# Tuning a nanobody against a VOC domain-containing protein

The target is a VOC domain-containing protein, possibly just one domain of it: MKKVTGIGGIFFKCKNPIEIKNWYKTHLGFDTDAYGTNFEWRQADHPEQKGFSQWSPATEQSEIFKDSKRDFIINYRVENLEKLVDQLAKEGVEILDEIAAFEYGKFVHILDMEGNKVELWEANDLEYDKIVEGRTK

The starting nanobody, numbered sequentially rather than by an antibody scheme: QVQLVETGGGLVQAGGSLRLSCATSGFTLRLYAVGWYRQAPGKERELVASISSLGKTDYADSVKGRFTISRDNAKNTISLEMNSLKPDDTAVYYCNIKGSSLFPLENWGQGTQVTVSS

Predicted starting complex, target first:
Amino acid sequence: MKKVTGIGGIFFKCKNPIEIKNWYKTHLGFDTDAYGTNFEWRQADHPEQKGFSQWSPATEQSEIFKDSKRDFIINYRVENLEKLVDQLAKEGVEILDEIAAFEYGKFVHILDMEGNKVELWEANDLEYDKIVEGRTK
Amino acid sequence: QVQLVETGGGLVQAGGSLRLSCATSGFTLRLYAVGWYRQAPGKERELVASISSLGKTDYADSVKGRFTISRDNAKNTISLEMNSLKPDDTAVYYCNIKGSSLFPLENWGQGTQVTVSS
């Protein structure tokens, strides 16, 4: 079983998220909403199934950057978050919080060996698709 | 406009009951985790109860068995049923929402005073 199956999002610090979203719309053709842009793709092993990666400028004060030394967070998609977290804890990986569950998936945060904060997401792509339908595709 | 408005606080005798309500607007409540917090004078704000977007509840030890958190996503409301109230439950109670990175909203209400007299 693969642990990580793809990138689920990239979040980066911005002084003015509204202005930078407009810059990307103007110069690179992004369609943006309040949260950024959602990129839809097809999974290699199951081309009938959608996958999603969010691109998200966020304010410097955003909670996602708490405990992070960097100006960005990468979200990695995973298949079974509870099993992976149990394994990571046994391996001595620093786990920053408890698994948070939503209709569109489960999330947890860890630190890598260089202190970069990492978000792990067990996606519920069917529910996420419904929520983001019509957004920034 | 995102809003959280608490109601239902007041003065009650020890052993009594109150029901707090938090009316929400300006966002899709079902996408968020919800909590009730309280802050007594001179103390730090503490989590009282939480309910995830999927309905999983968690309670502080001091209120377990006496308080019940619930959410009604269709009515955009969050409730805290408080039974067997004690003077130590006297505090300002705040509702709070918190989203994931994918829906990064965190907001607090203005609070509602609960006073339990002996």
């Amino acid at each position: 079983m693969k642990k990580v199956t793809g990138i689920g999002g990239i979040f980066f610090k911005c002084k003015n998220p509204i202005e930078i979203k407009n810059w990307y719309k103007t110069h690179l053709g992004f369609d943006t909403d309040a949260y950024g842009t959602n990129f839809e793709w097809r999974q290699a092993d199951h081309p009938e199934q959608k996958g999603f990666s969010q691109w998200s400028p966020a304010t410097e004060q955003s909670e996602i950057f708490k405990d992070s030394k960097r100006d960005f967070i990468i979200n990695y998609r995973v298949e079974n978050l509870e099993k992976l977290v149990d394994q990571l804890a046994k391996e001595g990986v620093e786990i920053l919080d408890e698994i948070a569950a939503f209709e569109y998936g489960k999330f947890v945060h860890i630190l890598d060996m260089e202190g970069n904060k990492v978000e792990l997401w067990e996606a519920n792509d069917l529910e996420y698709d419904k929520i983001v339908e019509g957004r920034t595709k | 406009q995102v809003q959280l408005v608490e109601t239902g606080g007041g003065l009650v005798q020890a052993g009594g009951s109150l029901r707090l309500s938090c009316a929400t607007s300006g966002f899709t409540l079902r996408l968020y985790a919800v909590g009730w917090y309280r802050q007594a004078p001179g103390k730090e704000r503490e989590l009282v109860a939480s309910i995830s977007s999927l309905g999983k509840t968690d309670y502080a030890d001091s209120v377990k068995g006496r308080f019940t958190i619930s959410r009604d996503n269709a009515k955009n409301t969050i409730s805290l049923e408080m039974n067997s109230l004690k003077p130590d439950d006297t505090a300002v109670y705040y509702c709070n929402i918190k989203g994931s990175s994918l829906f990064p909203l965190e907001n607090w209400g203005q609070g509602t005073q609960v006073t339990v007299s002996s």

All structures and binding changes here come from computation, not measurement.

## 1. What does L54V do in CDR2?

L54V leaves predicted binding about the same. The binder's Leu54 rests against the target's Ala101, Phe102 and Glu103. The shorter valine loses only Glu103, suggesting that this contact adds little. The starting sequence remains the working design.

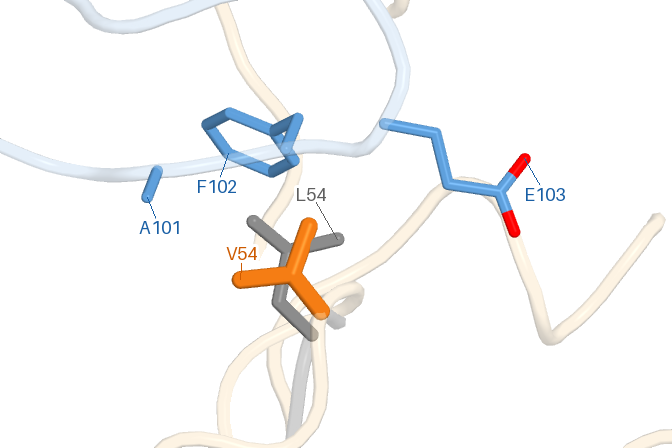
L54V, with the old side chain gray, the new one orange and target residues Ala101, Phe102 and Glu103 blue. Dashes in these pictures mark polar contacts in a single prediction; the text follows the consensus of the predictions, so the two can differ.

## 2. How does S101Y fare in CDR3?

The S101Y mutant is a poorer predicted binder. The binder's Ser101 touches the target's Phe11 and Ile64 and hydrogen-bonds to its Glu119. Tyrosine, probably too large for that spot, lies against target Ala100, Phe102, Phe107 and His109 instead. Contacts appear elsewhere, but the neighboring binder Ser100 loses its packing. Ser101 stays.

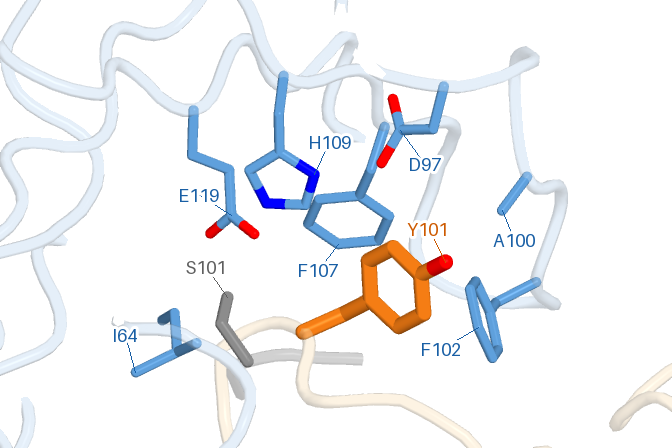
S101Y with target residues including Ile64, Phe102, Phe107, His109 and Glu119.

## 3. What happens with L102H?

With L102H in CDR3, predicted binding is far weaker. The binder's Leu102 nestles among the target's Phe11, Gln54, Tyr104, Phe107, Trp121 and Tyr128, and its backbone hydrogen-bonds to Gln54. The mutant cannot be placed reliably, but polar histidine plausibly suits this largely aromatic pocket poorly.

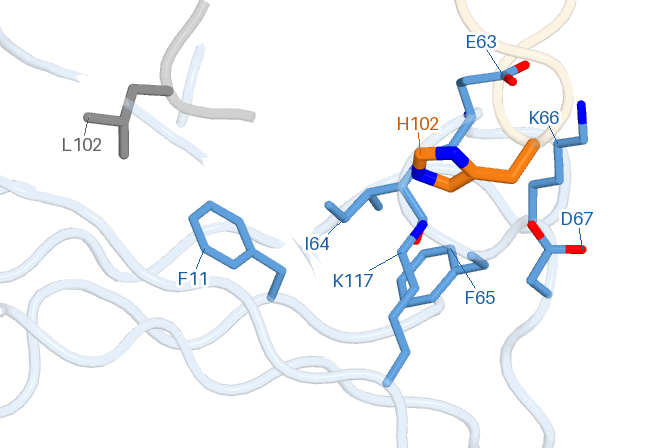
L102H laid onto the working design's pose, with target residues including Phe11, Glu63 and Ile64.

## 4. What does S100R change?

S100R, also in CDR3, is predicted to destabilize the complex greatly. The binder's Ser100 fits against the target's Phe102, Tyr104 and Phe107, with a hydrogen bond to Tyr104. No trustworthy pose emerges with arginine, whose long, charged side chain may not fit beside these rings.

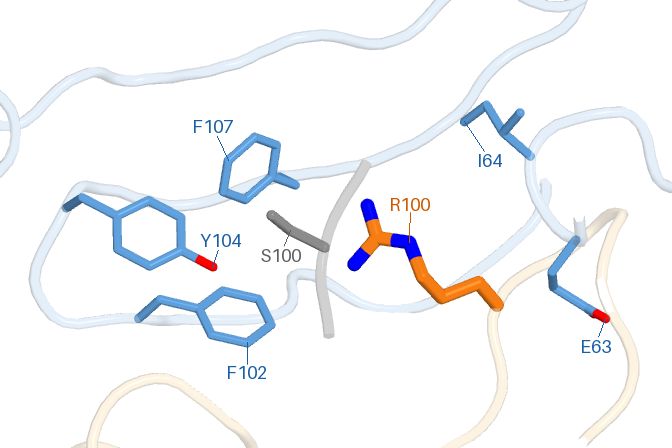
S100R laid onto the working design's pose, with target Glu63, Ile64, Phe102, Tyr104 and Phe107.

## 5. And S100I at the same position?

The S100I mutant is expected to be a weaker binder. The nanobody adopts a different pose, in which Ile100 only grazes the target's Glu63, Ile64, Asp97, Ala100 and His109. Both replacements add bulk and remove the hydroxyl, so either change could be responsible. Serine is retained.

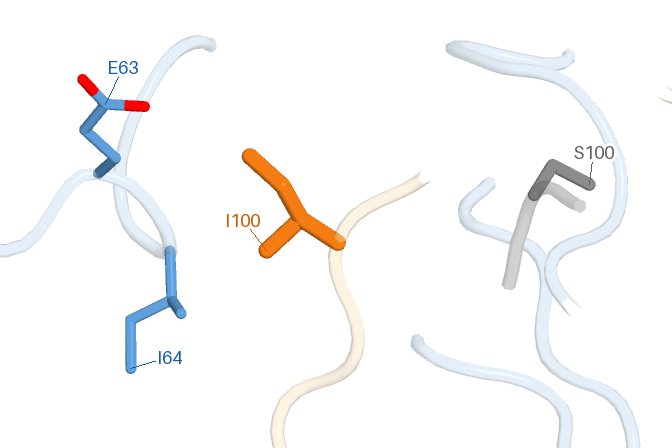
S100I near target Glu63 and Ile64, with the earlier binder laid onto the new pose.

## 6. How does S53G affect CDR2?

The S53G mutant is predicted to bind more tightly and becomes the working design. The binder's Ser53 leans on the target's Phe102, whereas Gly53 makes a backbone-to-backbone hydrogen bond with target Ala101. Having no side chain, glycine may let the loop bend or approach closely enough for the main chains to pair.

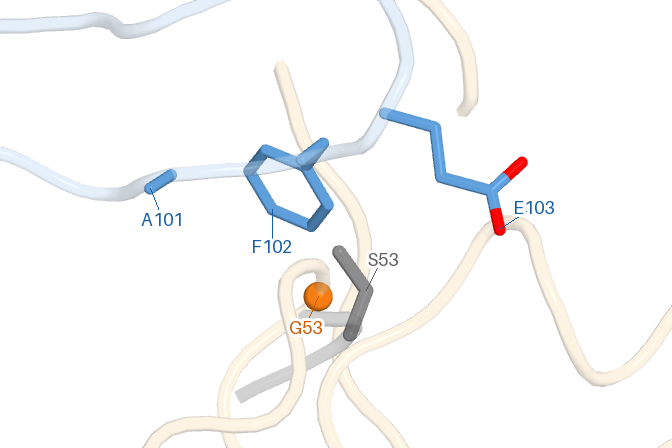
S53G beside target Ala101, Phe102 and Glu103.

## 7. What about L54Y next door?

L54Y weakens predicted binding, so leucine stays. Tyrosine keeps this CDR2 position's contacts with target Ala101 and Phe102, adds a backbone hydrogen bond to Ala101 and loses target Glu103. Valine loses Glu103 too, with no apparent cost, so the contacts do not readily explain the result.

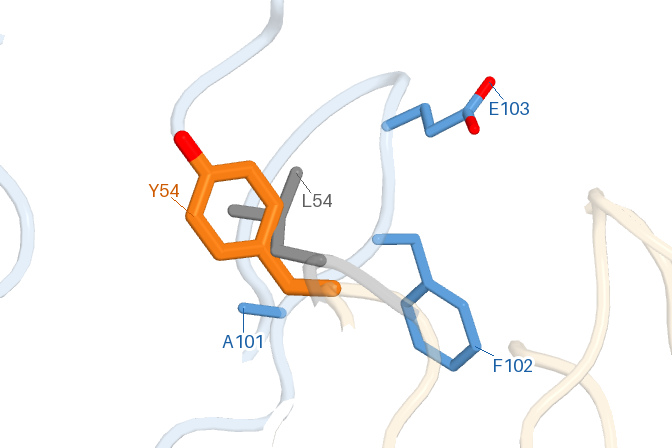
L54Y beside target Ala101, Phe102 and Glu103.

## 8. What is the effect of S52N?

S52N gives a better predicted binder and joins S53G in the working design. At this CDR2 position, serine and asparagine both merely brush the target's Ala101. The contacts leave the gain unexplained, although an effect on loop shape is possible.

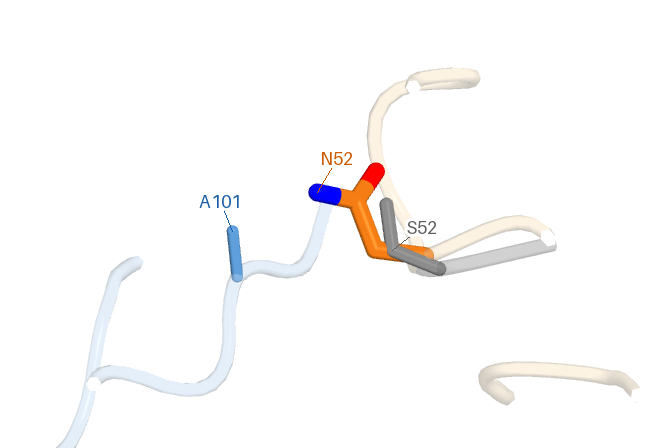
S52N with target Ala101.

## 9. How does CDR3 respond to P104I?

The P104I mutant is predicted to bind far more weakly and is set aside. The binder's Pro104 sits against the target's Tyr35, while the mutant has no dependable pose. Isoleucine is also hydrophobic, so the missing feature may be proline's ring, which restrains the backbone and packs well on aromatic faces.

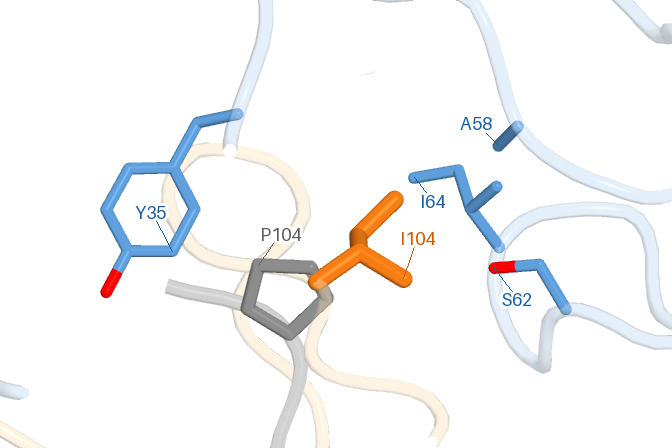
P104I with target Tyr35, Ala58, Ser62 and Ile64.

## 10. What follows from G53L?

Predicted binding is much weaker with G53L. Leucine reaches the target's Phe102, but glycine's backbone bond to target Ala101 disappears, and the binder's Leu54 loses its hold on target Ala101, Phe102 and Glu103. The added bulk seems to push CDR2 away from the target strand.

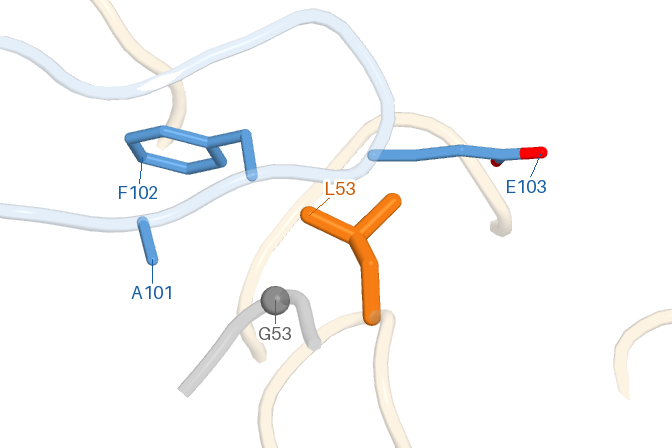
G53L beside target Ala101, Phe102 and Glu103.

## 11. How does L102V compare?

L102V makes a far poorer predicted binder. The binder's Leu102 occupies the pocket lined by target Phe11, Phe107, Trp121 and their neighbors, and the valine mutant cannot be positioned with confidence. Hydrophobicity alone appears insufficient here: valine is shorter and branches closer to the backbone, so leucine's reach and shape probably matter.

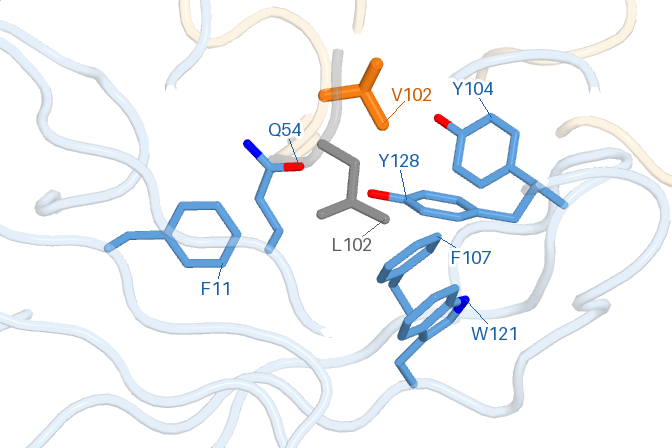
L102V among target Phe11, Gln54, Tyr104, Phe107, Trp121 and Tyr128.

## 12. What does E106D do?

E106D makes no appreciable difference to predicted binding and is not kept. The binder's Glu106, in CDR3, lies near the target's Glu63, and both are negatively charged. Aspartate is shorter but carries the same charge and remains close, so any repulsion presumably persists.

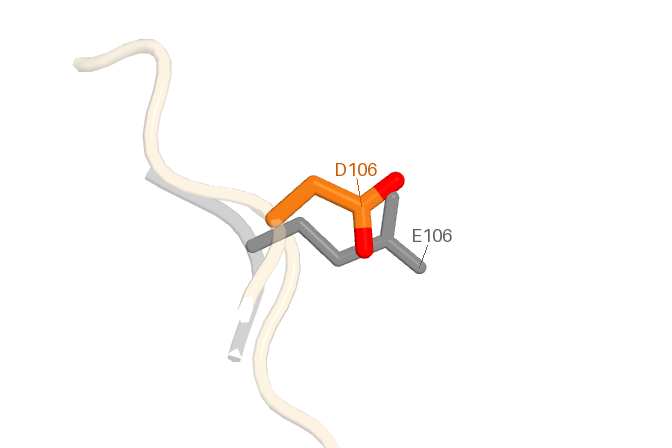
E106D, with no target residue close enough to be drawn.

## 13. What comes of N52R?

N52R is predicted to destabilize the complex severely. Where the binder's Asn52 skims target Ala101, arginine extends from CDR2 to form a salt bridge with target Glu98. The binder's Ala33 also meets target Phe102, and its Lys98 pairs with target Glu63. These apparent gains do not explain the loss, and they show why extra contacts are no guarantee. Asn52 stays.

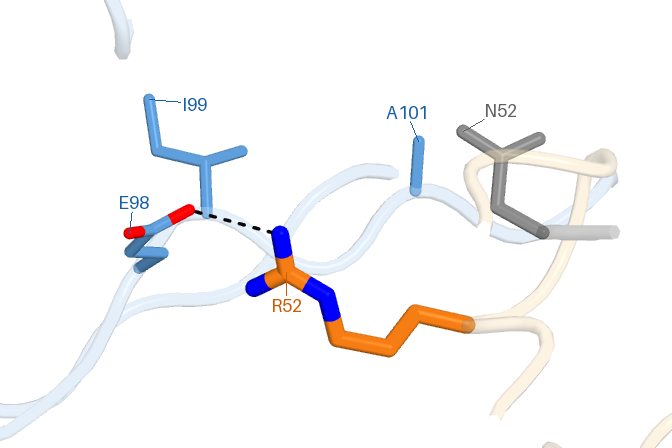
N52R with target Glu98, Ile99 and Ala101.

## 14. How does S101P play out?

The S101P mutant is expected to be a much weaker binder. Proline touches target Phe102 and Phe107, giving up serine's contacts with target Phe11 and Ile64 and its hydrogen bond to Glu119. The binder's Ser100 loses some packing, and its Gly53 loses the backbone bond. As with tyrosine, replacing this CDR3 serine seems to unsettle the surrounding interface.

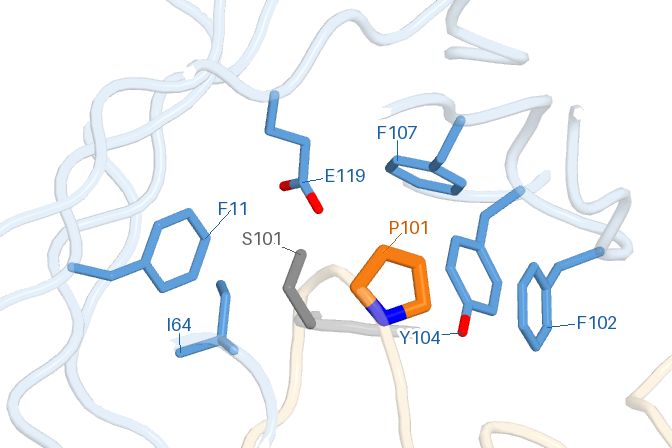
S101P with target Phe11, Ile64, Phe102, Tyr104, Phe107 and Glu119.

## 15. What if G53S restores the original residue?

G53S, now alongside Asn52, leaves predicted binding far weaker. Serine touches the target's Phe102 and hydrogen-bonds to the backbone of target Glu103. However, the main-chain bond to target Ala101 is gone, and the binder's Arg30, in CDR1, stops packing against target Glu103. Glycine's backbone pairing again looks more valuable than what a side chain offers.

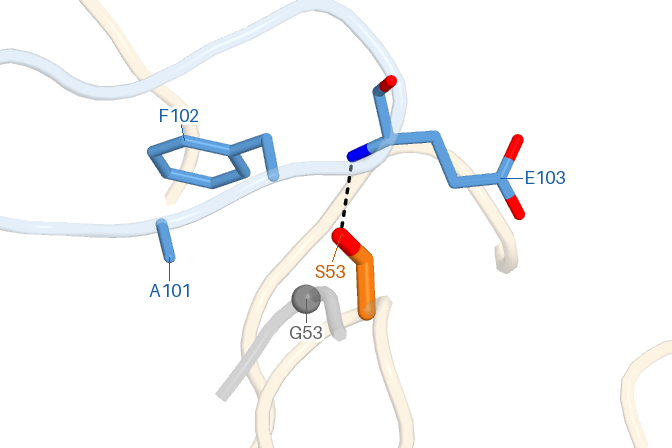
G53S beside target Ala101, Phe102 and Glu103.

## 16. What happens when F103E adds a charge to CDR3?

F103E is predicted to stabilize the complex and enters the working design. The binder's Phe103 contacts the target's Tyr35, Tyr104, Tyr128 and Ile131. Glutamate keeps only Tyr104 but forms a salt bridge with Arg135 in a target loop. That charge pairing plausibly outweighs the lost packing, which includes the contact between binder Leu102 and target Tyr104.

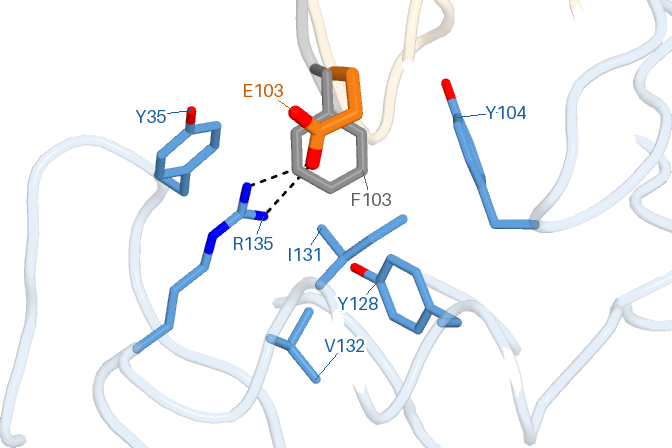
F103E with target Tyr35, Tyr104, Tyr128, Ile131, Val132 and Arg135.

## 17. How does G53N fare?

The G53N mutant is predicted to bind much more weakly, so glycine stays. The binder's Gly53 bonds to the backbone of target Ala101, whereas asparagine yields no reliable pose to inspect. Together with leucine and serine, it suggests that this CDR2 position has little tolerance for a side chain.

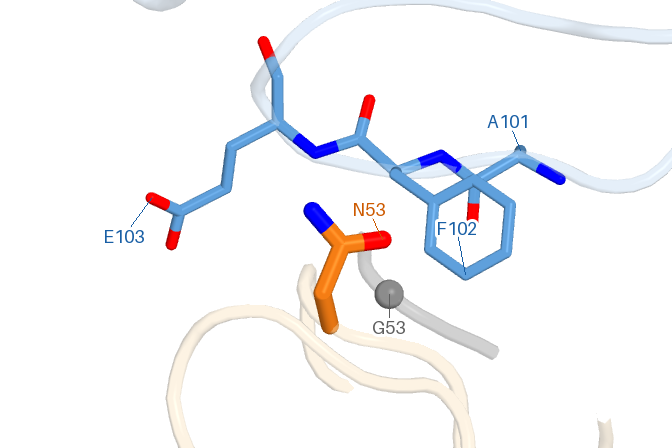
G53N laid onto the working design's pose, with target Ala101, Phe102 and Glu103.

## What this target wants from a binder

The best design carries S52N, S53G and F103E. It is a far better predicted binder than the starting nanobody, and its interface is modelled with confidence.

Its sequence is: QVQLVETGGGLVQAGGSLRLSCATSGFTLRLYAVGWYRQAPGKERELVASINGLGKTDYADSVKGRFTISRDNAKNTISLEMNSLKPDDTAVYYCNIKGSSLEPLENWGQGTQVTVSS

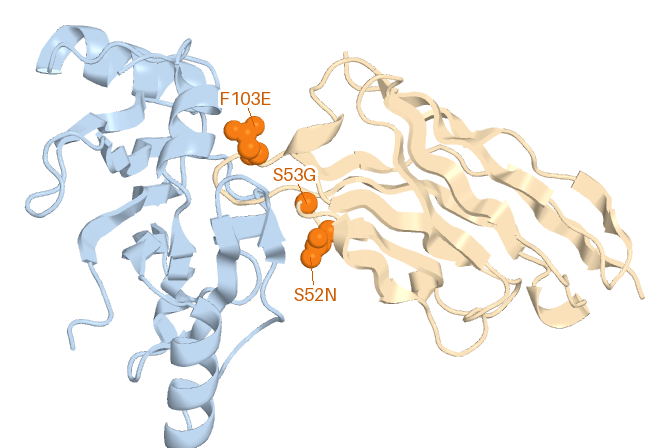
The final complex, with the target pale blue, the binder pale orange and side chains that differ from the start as orange spheres.

In CDR3, the predictions favor a precise fit. Small hydroxyl-bearing residues suit binder positions 100 and 101, where serines hydrogen-bond to target Tyr104 and Glu119. Leucine at binder position 102 fills the aromatic pocket, glutamate at 103 pairs with target Arg135, and proline at 104 rests on target Tyr35.

In CDR2, they favor glycine at 53 for backbone pairing with target Ala101, flanked by asparagine at 52, for unclear reasons, and leucine or valine at 54. In CDR1, Arg30 forms a salt bridge with target Glu103 and Leu31 touches target Ile131, though no mutant tests either.

The predictions argue against bulky residues at binder positions 100 and 101, proline at 101, histidine or valine at 102, and isoleucine at 104. They also disfavor arginine at 52, tyrosine at 54 and every side chain tried at 53. A new contact looks most promising when it leaves the backbone pairing in CDR2 and the close fit of CDR3 largely intact.